# Designing a minibinder against an archaeal HEPN domain-containing protein

Target sequence: MKQNIDNLNKSYDLCISSGNIKEKNEIDIELIKSLKKVAEKGLEFIKERSKNIPKESSDWTFVFRDYYESLRGLIEAFLLFDKIEADSHKCKNAYICFNHKELELDWNFLETIRLKRNSINYRGQLLDYKDWNMFKLGFELHINKLTKTIEKRLEDMF

Starting binder sequence: MFNFSFEEFVEVLDDEDFDDLVESFREEYGDEAADRLLGIGDEPTKLRILFEFFKLLQAEIDYYYLNFRQ

Every structure and binding outcome here is a prediction drawn from a modelled interface, not a measurement.

## Mutant 1: E11Q and L13F

Give a verdict on E11Q and L13F in the starting binder: tighter, looser, or the same predicted binding?

Result: About the same. Q11 trades a salt bridge with target K148 for a hydrogen bond and still bonds to target N144. F13 rests on target L137, as the leucine does. Both substitutions seem to preserve the old roles, and the starting design remains the baseline.

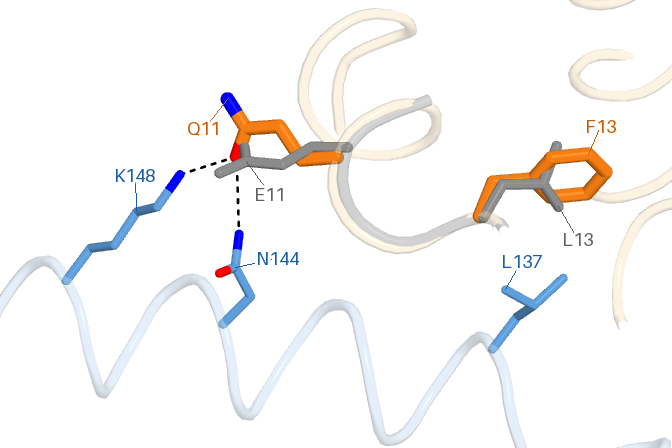
E11Q and L13F beside target L137, N144 and K148, with old side chains gray, new ones orange and target residues blue. Throughout, dashed lines are the polar contacts of just the one model drawn; the text follows the consensus of the predictions, so the two can differ.

## Mutant 2: L66M

Say we engineer L66M into the binder. Gain, loss, or no real change in predicted binding?

Result: No real change. L66, in helix 4, lies against target T112, whereas methionine only grazes target K2, Q3 and N4. That leucine contact apparently contributes little. The baseline stays.

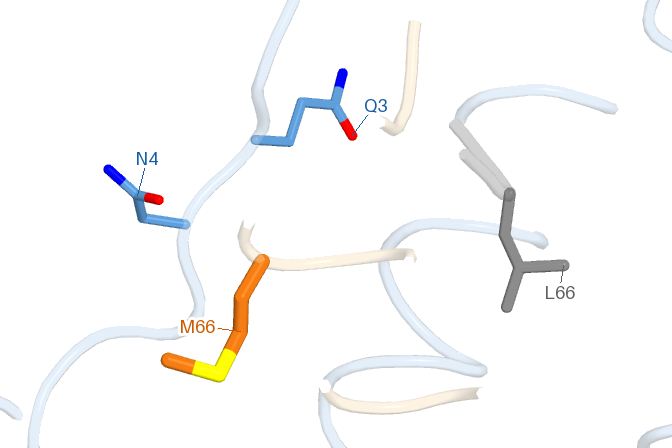
L66M near target Q3 and N4, with the old binder superimposed on the new pose.

## Mutant 3: D17S and D62F

If we make D17S and D62F, do we lose predicted affinity?

Result: No, we gain it. In helix 4, D62 has no stable partner, while F62 settles against target N108, F109 and T112. In helix 2, S17 replaces a salt bridge to target K136 with a hydrogen bond and keeps touching target L137. Burying the new ring plausibly helps, though neither substitution is tested alone. Both enter the baseline.

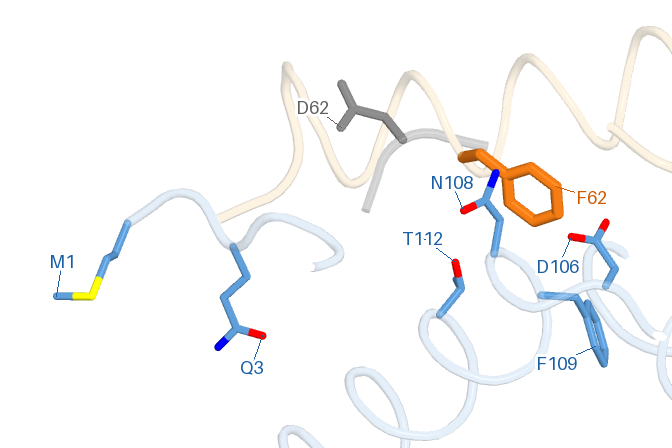
D62F with target residues including N108, F109 and T112.

## Mutant 4: V12N, E16W and Y65N

Does the mutant with V12N, E16W and Y65N show enhanced predicted affinity over the baseline?

Result: No, greatly diminished. N12 keeps valine's neighbours but puts a polar amide against target L141. W16 gains packing around target W60 and Y129 while giving up the salt bridge to target K136. N65 no longer reaches target T112. Any of these changes could contribute, and none is kept.

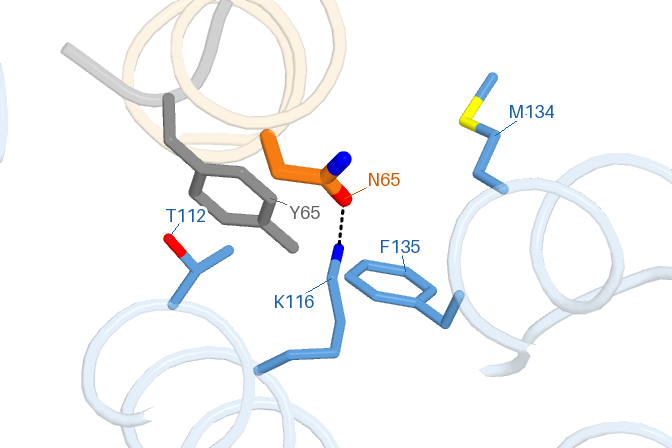
Y65N with target T112, K116, M134 and F135.

## Mutant 5: F2R

Give a verdict on F2R: is modelled binding tighter, looser, or the same?

Result: Tighter. In the binder's opening loop, F2 leans on target D106 and L141, while R2 merely brushes D106. However, binder M1 now makes a backbone hydrogen bond to target D106 and nestles against target F109 and G138. The benefit may therefore come indirectly, through a rearranged loop. F2R joins the baseline.

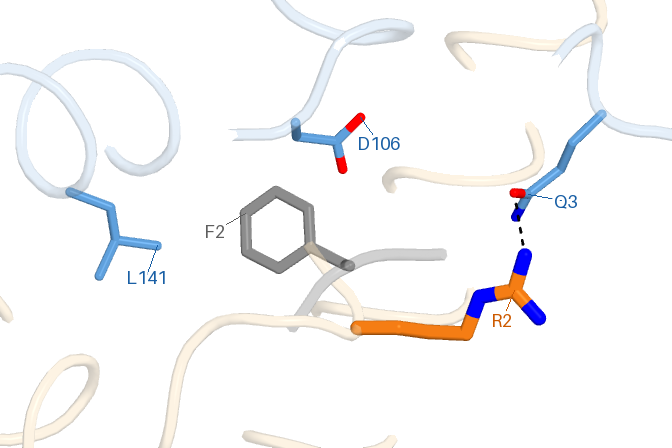
F2R with target Q3, D106 and L141.

## Mutant 6: S17D and L66V

Say we introduce S17D and L66V. Gain, loss, or no real change in computed binding?

Result: A large loss. D17 restores the salt bridge to target K136, but the shorter V66 loses leucine's current contacts with target N108 and E111. Binder F62 also comes away from target F109 and T112. Loosened packing along helix 4 is a plausible cause, although the substitutions are not separated. The baseline stands.

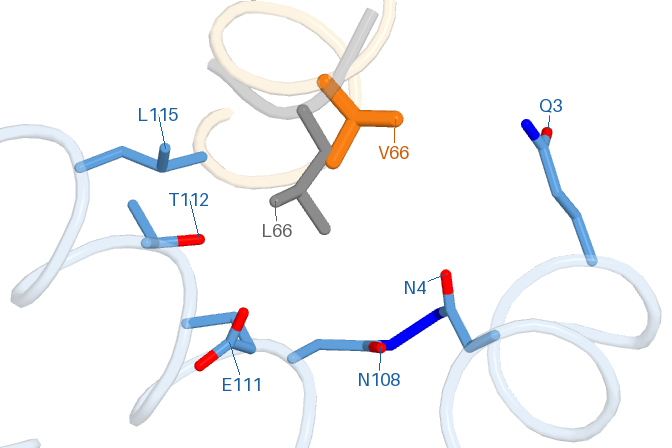
L66V with target residues including Q3, N108, E111 and T112.

## Mutant 7: E8D and S24E

If we make E8D and S24E, is affinity expected to fall?

Result: Yes, predicted affinity falls. D8, in helix 1, retains the salt bridge to target K145 but sits near the similarly charged target E104. E24 skims target K130 and N133, where serine has no lasting contact. Repulsion is conceivable, but this pair cannot show which substitution is responsible. Neither is carried forward here.

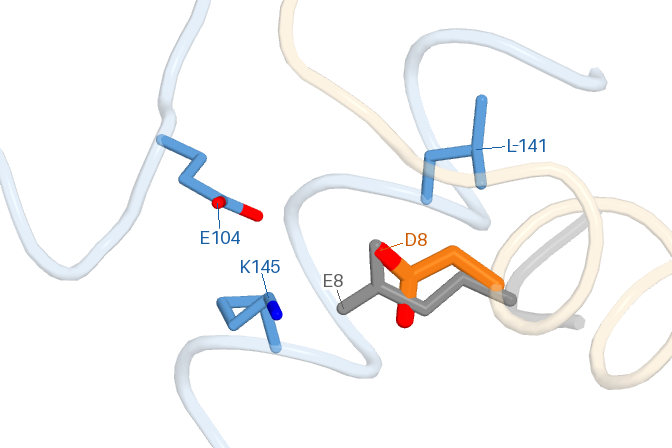
E8D with target E104, L141 and K145.

## Mutant 8: S24E

Does S24E alone show enhanced predicted affinity over the baseline?

Result: No, diminished. E24, in helix 2, hardly reaches target K130, while binder E27 gains a salt bridge to that lysine. These contacts do not explain the decline. Still, S24E is unfavorable by itself, so the previous loss need not come from E8D. The baseline is unchanged.

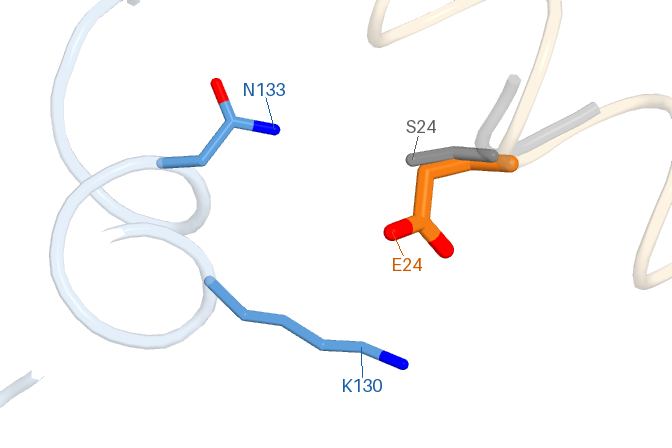
S24E with target K130 and N133.

## Mutant 9: E16K, F54E, E60M and I61G

Give a verdict on E16K, F54E, E60M and I61G together: tighter, looser, or the same predicted binding?

Result: Much looser. K16 forfeits a hydrogen bond to target Y129 and a salt bridge to target K136. E54 brings a charge against target L137 and loses target L141, while G61 gives up target M134. Position 60 has no stable partner either way. The binder shifts, probably reflecting damage to both charge pairing and hydrophobic packing. All are discarded.

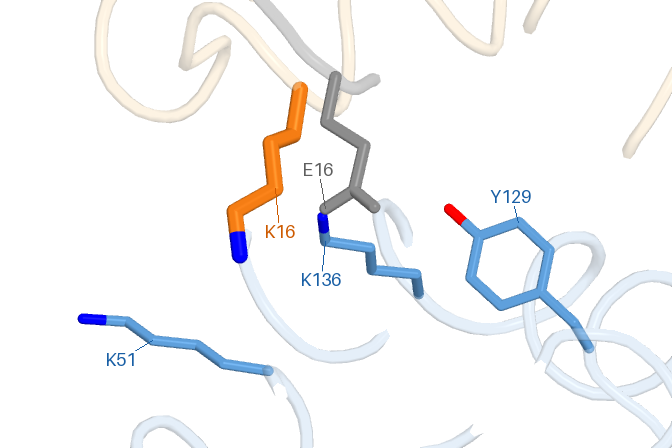
E16K with target K51, Y129 and K136.

## Mutant 10: M1S, R2L, E60Y and Y65F

Say we build in M1S, R2L, E60Y and Y65F. Gain, loss, or no real change in modelled binding?

Result: A large loss. In the baseline, binder M1 touches target F109, G138 and H142, and binder Y65 lies on target T112, K116 and F135. The mutant cannot be placed reliably on the target, so there are no new contacts to explain the loss or single out a substitution. The baseline stays.

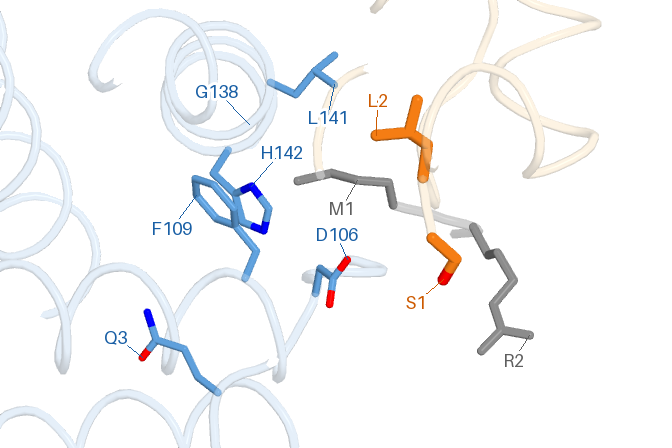
M1S and R2L with target residues including D106, F109, G138 and H142.

## Mutant 11: E8D, L57R and A59Y

If we make E8D, L57R and A59Y, do we lose computed affinity?

Result: Yes, it falls. D8 again pairs with target K145 close to target E104. Neither R57 nor Y59 finds a steady partner, and binder L66 slips off target N108 and E111. Helix 4 may sit less snugly, but the responsible substitution is unclear. This set is dropped.

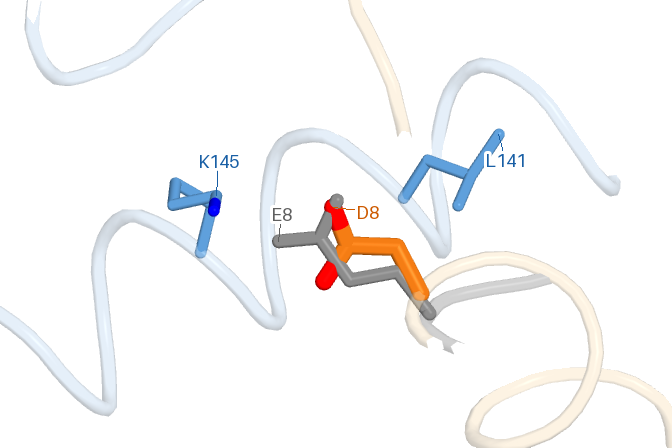
E8D with target L141 and K145.

## Mutant 12: E8D, L57R, I61Y and R69N

Does combining E8D, L57R, I61Y and R69N enhance predicted affinity over the baseline?

Result: Yes, it is enhanced. Y61 extends isoleucine's contact with target M134 to target F135, and N69 removes a positive charge near target K116. D8 behaves as before, and R57 just grazes target M134. Since E8D and L57R also occur in the previous mutant, broader packing or relieved repulsion seems the likelier benefit, though A59Y is also absent. All four enter the baseline.

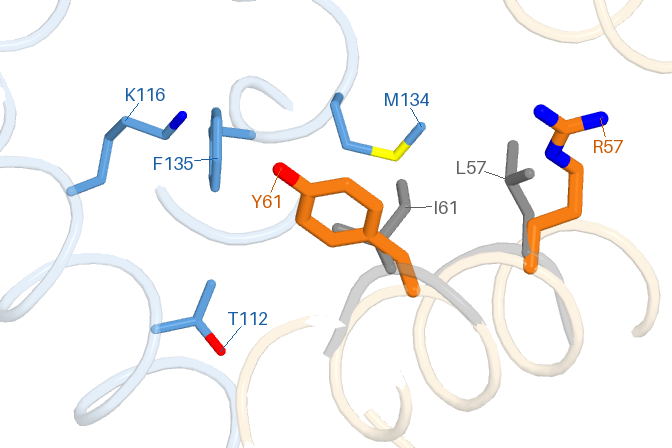
I61Y and L57R with target T112, K116, M134 and F135.

## Mutant 13: N3S and F9S

Give a verdict on N3S and F9S: is computed binding tighter, looser, or the same?

Result: Looser. N3 rests against target E104, which serine only brushes, and binder M1 loses its hold on target D106, F109 and G138. F9 scarcely meets the target, so its ring might instead support the binder's own fold. Either substitution could unsettle the opening loop, and neither is kept.

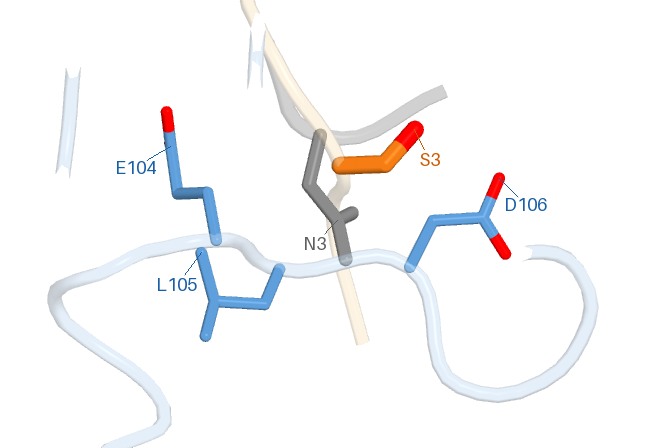
N3S with target E104, L105 and D106.

## Mutant 14: M1S, S24D and F62Y

Say we engineer M1S, S24D and F62Y into the binder. Gain, loss, or no real change in predicted binding?

Result: Gain. S1 sheds methionine's contacts, but binder F4 gains a backbone-to-backbone hydrogen bond with target E104. D24 hydrogen-bonds to target N133, which the longer glutamate tried earlier does not. Y62 preserves the ring's packing on target N108, F109 and T112. The new hydrogen bonds may help, but the credit belongs to the set, which becomes the baseline.

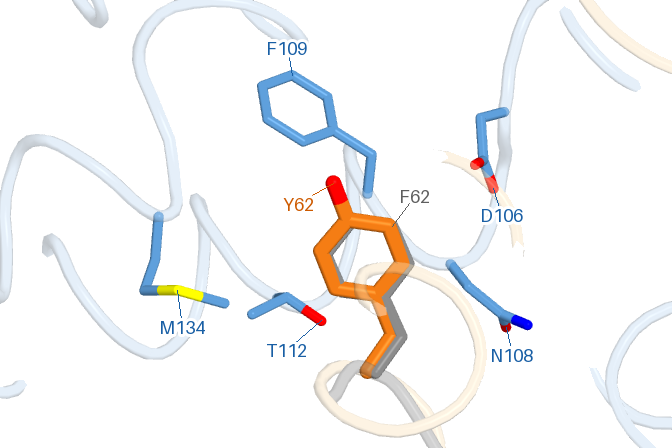
F62Y with target residues including N108, F109 and T112.

## Mutant 15: Y61P

If we make Y61P, do we lose predicted affinity?

Result: Yes, it falls sharply. Proline loses tyrosine's contacts with target M134 and F135. Binder Q58 also loses its hydrogen bond to the target M134 backbone, and binder Y65 leaves target T112 and L115. Proline cannot donate a backbone hydrogen bond, so it probably distorts helix 4 as well. The baseline keeps Y61.

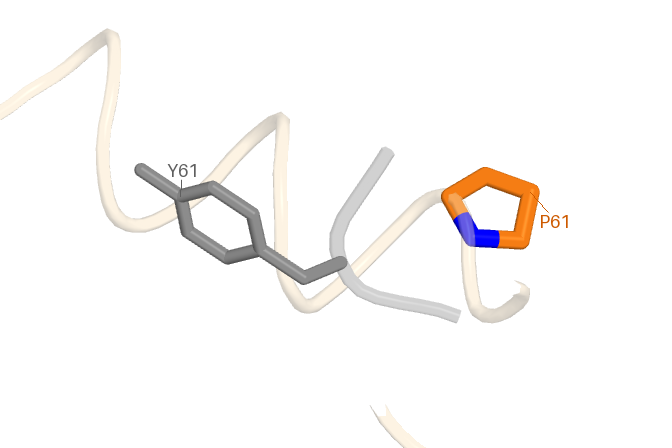
Y61P, with the old binder superimposed on the new pose.

## Mutant 16: R2N, V12I, F54W and L66F

Does the mutant with R2N, V12I, F54W and L66F show enhanced modelled affinity over the baseline?

Result: No, diminished. The larger I12 and W54 reach no new partners, and F66 leaves target N108 and E111 for target I5. N2 settles on target D106, while binder F4 loses its backbone bond to target E104. Disturbance of either the loop or helix 4 could be responsible. None is kept.

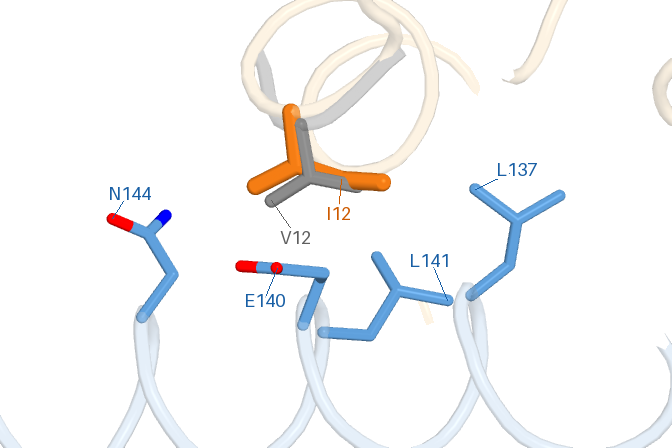
V12I with target L137, E140, L141 and N144.

## The final design

Mutant 14 is the best overall, with a confidently modelled interface and far better predicted binding than the start. It carries M1S, F2R, E8D, D17S, S24D, L57R, I61Y, D62Y and R69N.

Final binder sequence: SRNFSFEDFVEVLDDESFDDLVEDFREEYGDEAADRLLGIGDEPTKLRILFEFFKLRQAEYYYYYLNFNQ

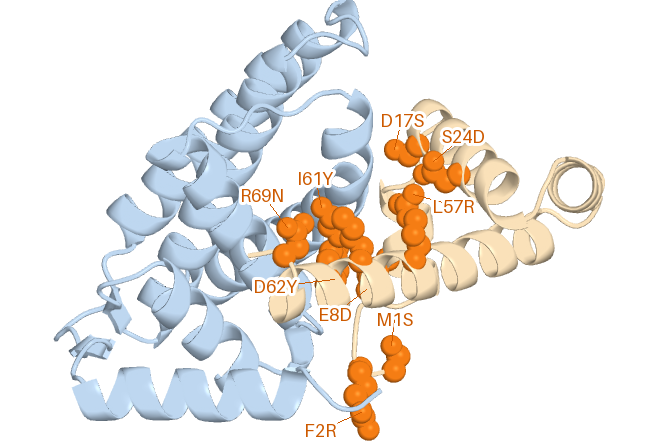
The final complex, with the target pale blue, the binder pale orange and side chains that differ from the start as orange spheres.

## What this target wants from a binder

The predictions favor hydrophobic cover for target L137 and L141, supplied by binder F4, V12, L13 and F54. Along helix 4 they favor aromatic rings: Y61 on target M134 and F135, phenylalanine or tyrosine at 62 on target N108, F109 and T112, and Y65 on target T112, L115 and K116. Binder L66 extends this face to target E111.

Around that packing, the favored design pairs acidic binder residues 8, 11, 14 and 16 with target lysines K145, K148 and K136. Short polar side chains at binder 17, 20 and 24 hydrogen-bond to target K136, Y129 and N133, respectively. In the opening loop, arginine is preferred to phenylalanine at position 2.

The clearest things to avoid are proline at binder 61 and glutamate at 24, each tested alone. With less certainty, because the substitutions come in groups, the predictions also disfavor polar replacements at 12 and 54, loss of the acid at 16, and changes that pull helix 4 side chains away from their target partners.